Side-chain edits in a minibinder against bacterial ATP synthase subunit delta

The target was bacterial ATP synthase subunit delta: MAATGRRYAQAAFELAKEHNSLDIWEESLTTASEVLSDPDVLAFLDAPQVTDNAKLDGIATLLPSIDVLVRNTVSLMTVNHDVTKFVDMYRLFGEMADEYRGIARAEVTTAVPLDDAQRDKLALGLASMVGRSEVKITENINPEIIGGVEAKIGDHLIDGSTRTQLNLMRDSLAERPVD

The starting minibinder was: SKINLNIEAVKALDEDPKSAKEIAEIIKYYVGPSEEEYEKLKNYDEDDDESIILFIQMLIKLLAKLQ

All structures and binding effects described here were predicted by computation, and none was measured experimentally.

(1) The first mutant combined I7→D, V10→S and I56→F. Binder I7 had touched target D52 and L56, V10 target V79, and I56 target R7, Y8 and A11. The modelled interface deteriorated sharply, and the start remained the working design. No reliable binding arrangement emerged, perhaps because two nonpolar contacts became polar while a third grew bulkier.

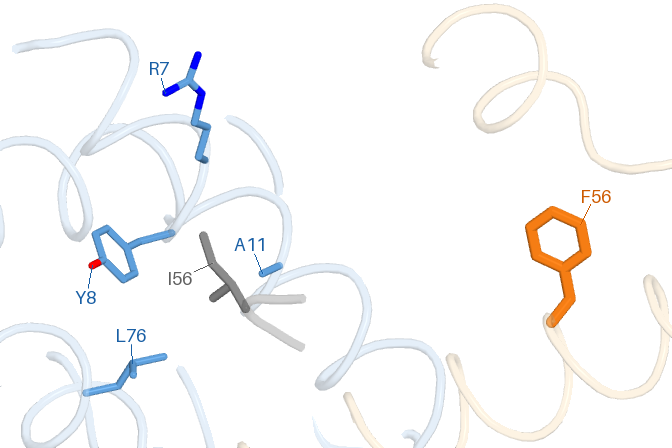
Binder I56→F, overlaid on the starting pose, with the old side chain gray, the new one orange and target R7, Y8, A11 and L76 blue. Here and below, any dashes link polar atoms that lie close in one sampled model; the discussion ignores those that don't recur across predictions.

(2) Next came E8→L, Q57→K and K61→E. Binder E8 had no stable partner, Q57 lay against target A11 and L15, and K61 touched target L15 and paired with E18. The combination was predicted to be helpful and became the working design. K57 kept the old contacts and added salt bridges to target E14 and E18, which plausibly outweighed placing E61 near that same E18. E61 also hydrogen-bonded to target H19, while L8 stayed unengaged.

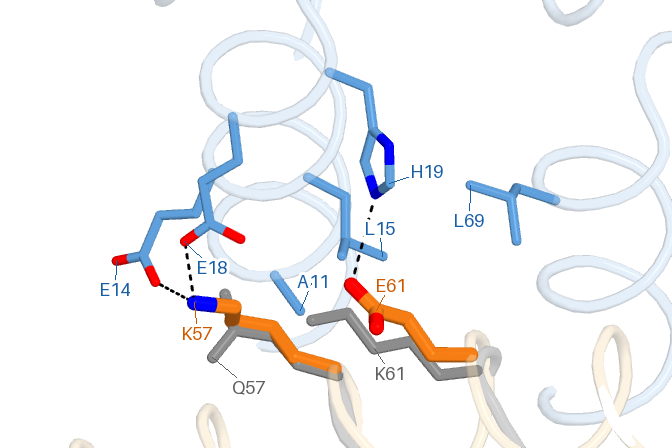
Binder Q57→K and K61→E beside target A11, E14, L15, E18 and H19.

(3) This mutant carried I7→H, V10→W and I60→D. Between them, binder I7 and V10 had covered target D52, L56, L76 and V79, while I60 met target L15, L69 and T73 and made a backbone hydrogen bond with N72. The edits were predicted to be very harmful, leaving no dependable pose. Burying a charge among leucines was one likely cause.

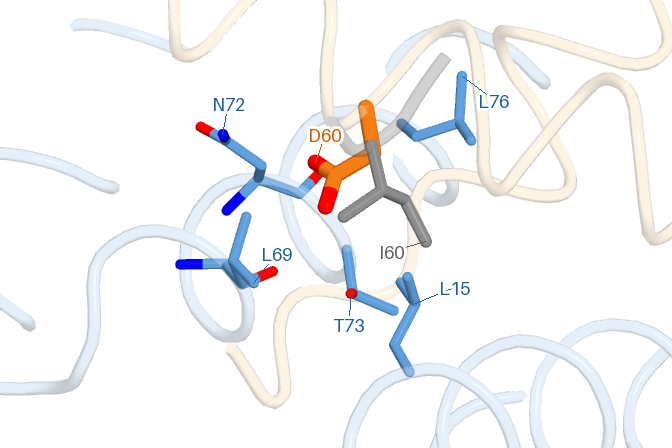
Binder I60→D, overlaid on the working design's pose, among target L15, L69, N72, T73 and L76.

(4) I53→R was paired with E61→K. Binder I53 had rested on target R7, Q10 and A11, and E61 lay by target L15, E18 and H19. The modelled interface deteriorated. Although K61 regained its salt bridge to target E18, R53 lost touch with target R7, possibly through repulsion between the arginines.

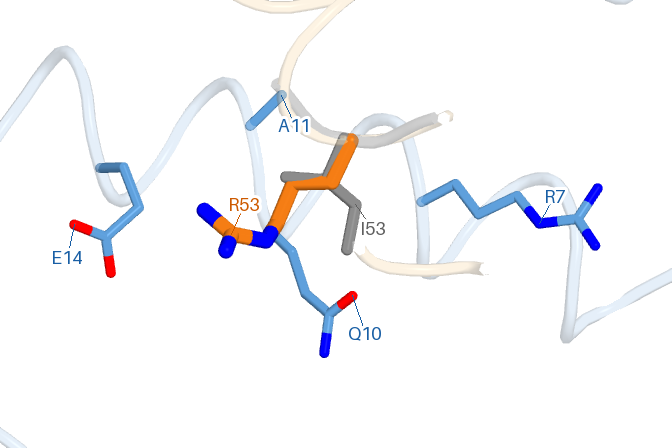
Binder I53→R with target R7, Q10, A11 and E14.

(5) D49→Q and L63→H altered binder residues that had, respectively, formed a salt bridge with target R7 and touched target N72. Together they were predicted to be harmful. H63 still met target N72, though binder Q67 lost its hydrogen bond there. Q49 hydrogen-bonded to target R7, probably a poor substitute for a charge pair.

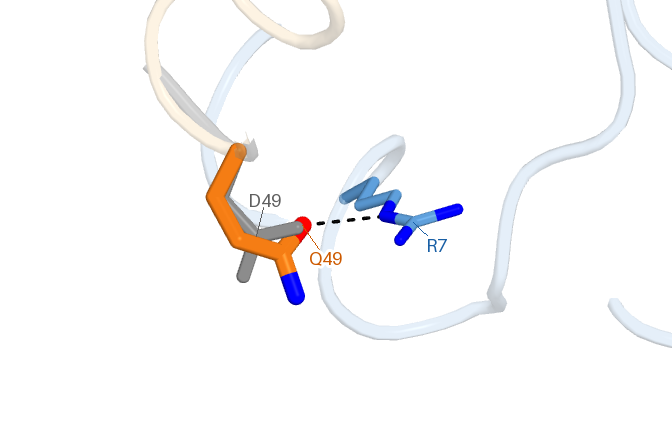
Binder D49→Q next to target R7.

(6) The edits here were N4→I, I27→Y and I56→L. Binder N4 had hydrogen-bonded to target N53, I27 had no lasting contact, and I56 sat against target R7, Y8 and A11. A large deterioration of the modelled interface followed. I4 only grazed target N53, Y27 found no partner, and binder L56 missed target A11. The lost hydrogen bond and the altered branching may both have contributed.

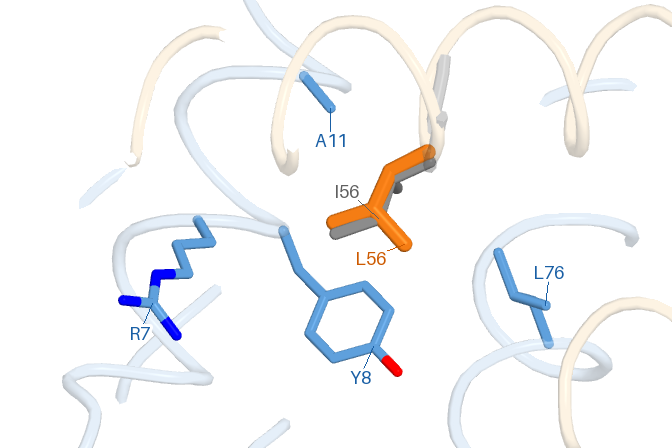
Binder I56→L with target R7, Y8, A11 and L76.

(7) L59→N was combined with E61→D. Binder L59 had leaned on target L76, and E61 had touched target L15 and hydrogen-bonded to H19. The pair was predicted to be severely harmful, and no convincing complex formed. A polar amide probably suited the target leucine poorly, though the shorter acid could have shared the blame.

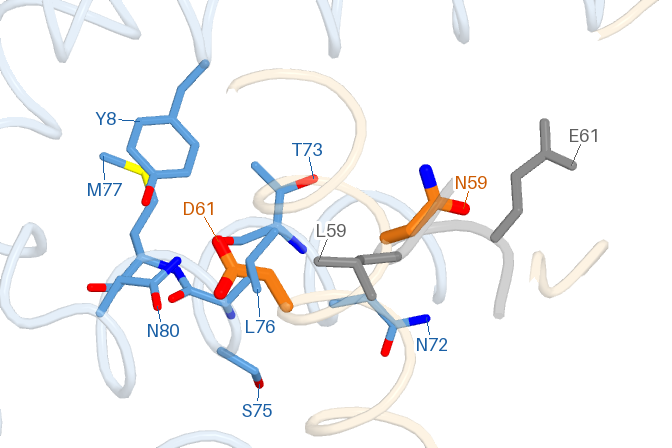
Binder E61→D and L59→N, overlaid on the working design's pose, near target Y8, N72, L76 and N80.

(8) The single edit L8→E restored the starting residue at a binder position without persistent target contact. It was predicted to be harmless but no help, so the working design kept L8. E8 likewise engaged nothing, suggesting that the gain in mutant 2 came from the edits at 57 and 61.

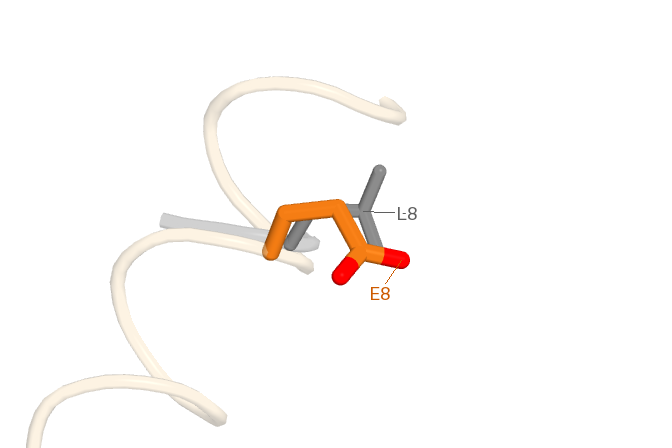
Binder L8→E, with no target residue near enough to draw.

(9) K57→F replaced the binder lysine that lay along target A11, E14 and L15 and paired with E14 and E18. The modelled interface deteriorated greatly, and the binder could not be placed with confidence. The likely reason was that a bulky, uncharged ring could not complement the two glutamates.

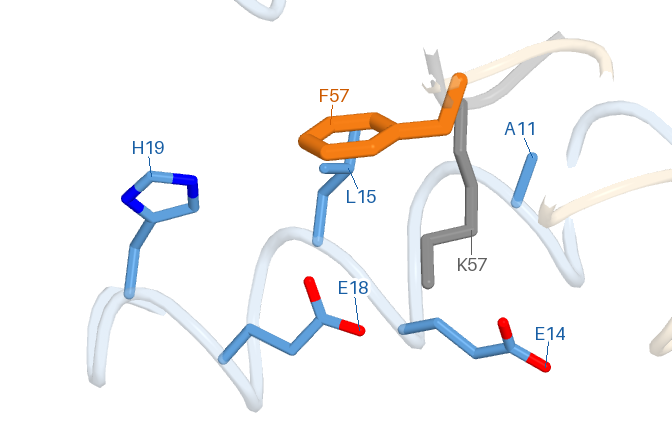
Binder K57→F, overlaid on the working design's pose, with target A11, E14, L15 and E18.

(10) This mutant joined K11→S, K57→T and L59→F. Binder K11 had formed a salt bridge with target D52, K57 had paired with target E14 and E18, and L59 had touched target L76. The set was predicted to be harmful. F59 retained its partner, but S11 had none and T57 reached only target L15, making the lost salt bridges a plausible explanation.

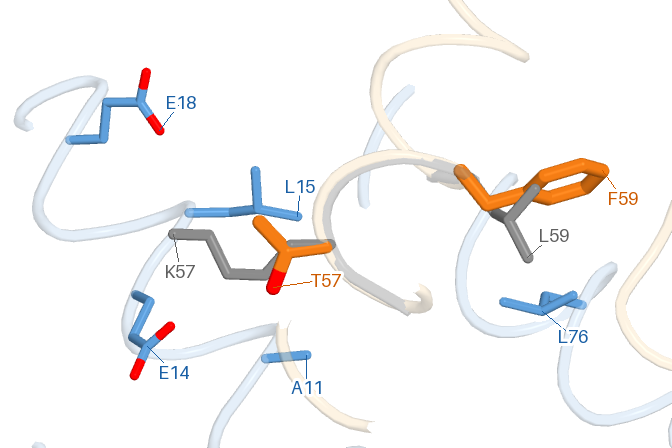
Binder K57→T and L59→F with target E14, L15, E18 and L76.

(11) D14→R accompanied E61→K. Binder D14 had lacked a consistent partner, while E61 touched target L15 and H19 near the like-charged E18. The modelled interface improved, and both edits entered the working design. R14 reached target H81, and K61 exchanged the hydrogen bond for a salt bridge with target E18. Either could have helped, and the result suggested that I53→R had been the liability in mutant 4.

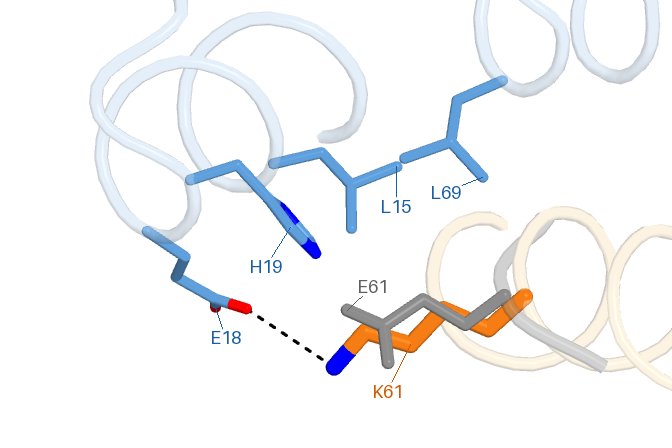
Binder E61→K beside target L15, E18, H19 and L69.

(12) I52→V, I56→L and L59→A changed three binder residues that all touched target M1. I52 also met target R7, I56 target R7, Y8, A11 and L76, and L59 target L76. Here the modelled interface deteriorated. All three lost target M1, and position 56 kept only target R7 and Y8, consistent with looser packing by smaller or differently branched side chains.

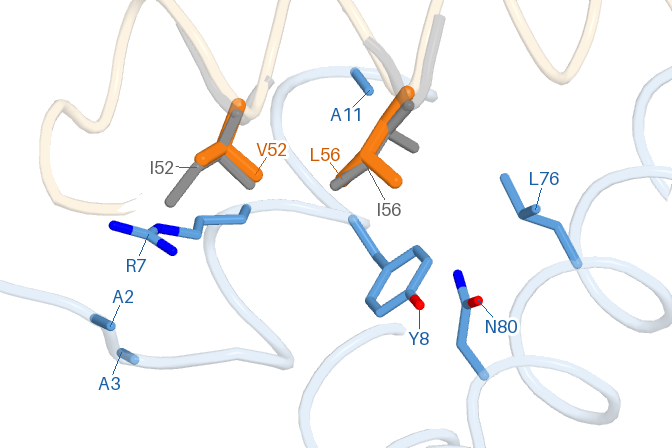
Binder I56→L and I52→V near target R7, Y8, A11 and L76.

(13) I52→V was then tried with I60→W. Binder I52 had contacted target M1 and R7, and I60 had nestled among target L15, L69, T73 and L76. The predicted harm was large. V52 traded target M1 for A3. W60 spread onto target A11 and A12 but lost L69 and the backbone hydrogen bond with N72. Despite its wider reach, the ring was probably too large for the site.

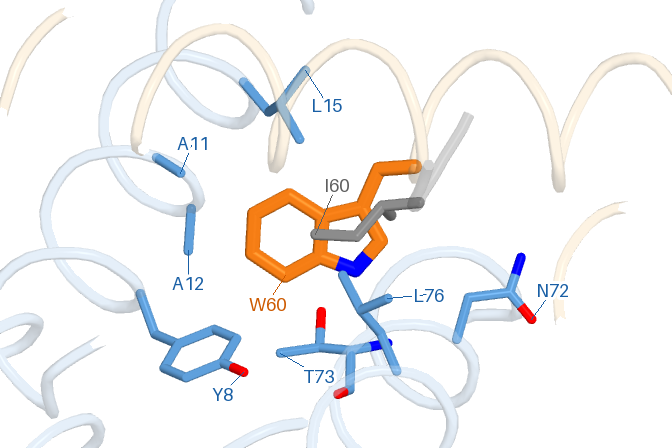
Binder I60→W among target A11, A12, L15, N72, T73 and L76.

(14) V10→M, I56→V and L63→F were made together. Binder V10 had touched target L76, V79 and N80, I56 target M1, R7, Y8, A11 and L76, and L63 target N72. With these edits the modelled interface deteriorated. M10 kept the same partners and F63 added target S75 and L76, but V56 lost target R7 and L76. Underfilling at 56 may have been responsible, although it was not tested alone.

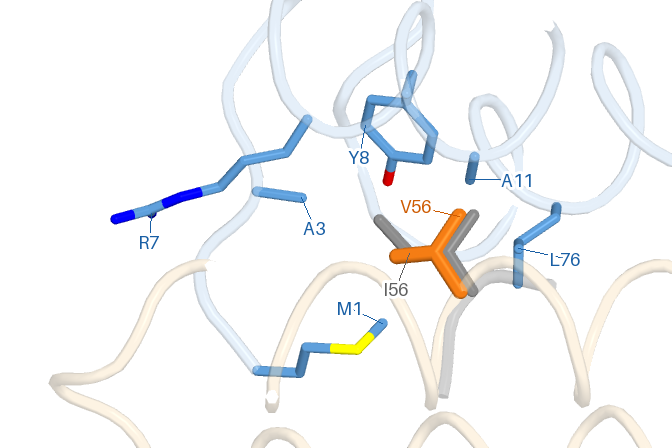
Binder I56→V with target M1, R7, Y8, A11 and L76.

(15) D49→Q, now on its own, changed the binder aspartate that paired with target R7. It was predicted to be highly harmful, with no trustworthy pose. This pointed to a need for negative charge there, though the contacts did not explain why mutant 5 had suffered less.

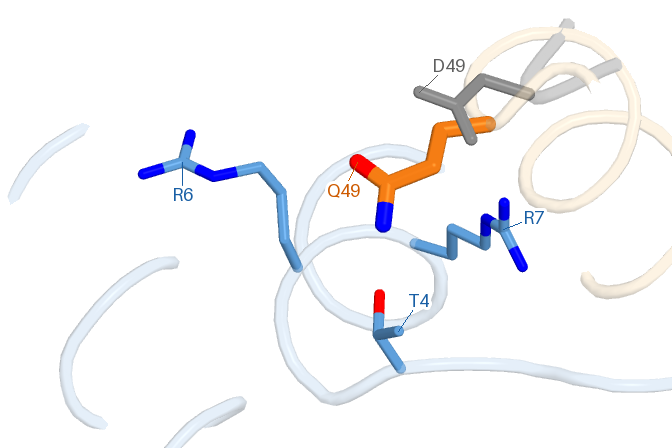
Binder D49→Q, overlaid on the working design's pose, near target T4, R6 and R7.

(16) N6→F replaced a binder asparagine that had no regular contact with the target. The modelled interface improved, and the edit was kept. F6 settled against target L76, while binder I7 gained contact with target N53 and I60 with target N72. The ring probably extended the nonpolar cover around the target leucine.

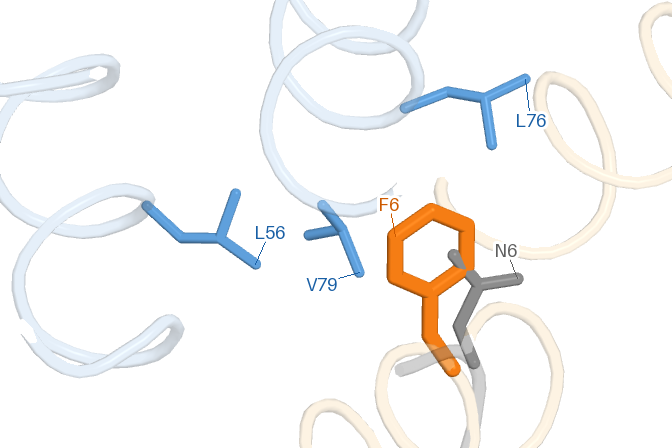
Binder N6→F with target L56, L76 and V79.

Mutant 16 was the best design overall, with a predicted interface far better than the start's. It carried N6→F, E8→L, D14→R and Q57→K, with position 61 back at lysine: SKINLFILAVKALREDPKSAKEIAEIIKYYVGPSEEEYEKLKNYDEDDDESIILFIKMLIKLLAKLQ

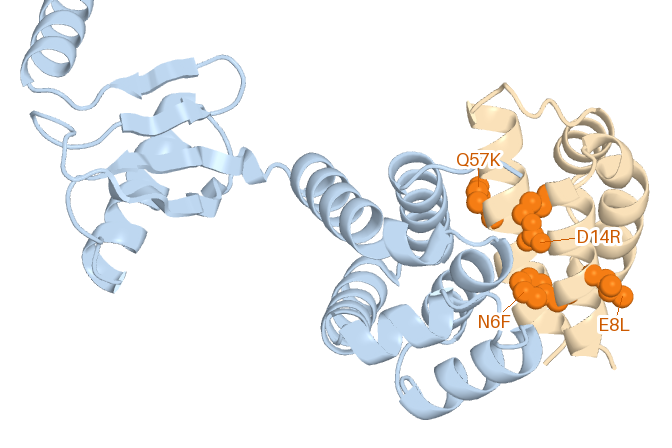
The whole final complex, with the target pale blue, the binder pale orange and side chains that differ from the start as orange spheres.

The predictions favored a nonpolar centre on the binder's fourth helix, where I52, I53, I56, L59 and I60 covered a target surface including M1, R7, Y8, A11, L15, L69 and L76. From the first helix, F6, I7 and V10 extended this cover across target L56, L76 and V79. Around it they favored complementary charges: an acid at binder position 49 for target R6 and R7, and lysine at 57 for target E14 and E18. Binder K61, facing target E18, and R14, beside target H81, were supported only as a pair, while position 8 accepted leucine or glutamate.

The clearest changes to avoid were removing the charges at binder positions 49 and 57. Evidence from combined edits also argued against replacing isoleucine at 56 or 60, shortening 52, placing arginine at 53, or putting polar side chains at 7, 10 or 59.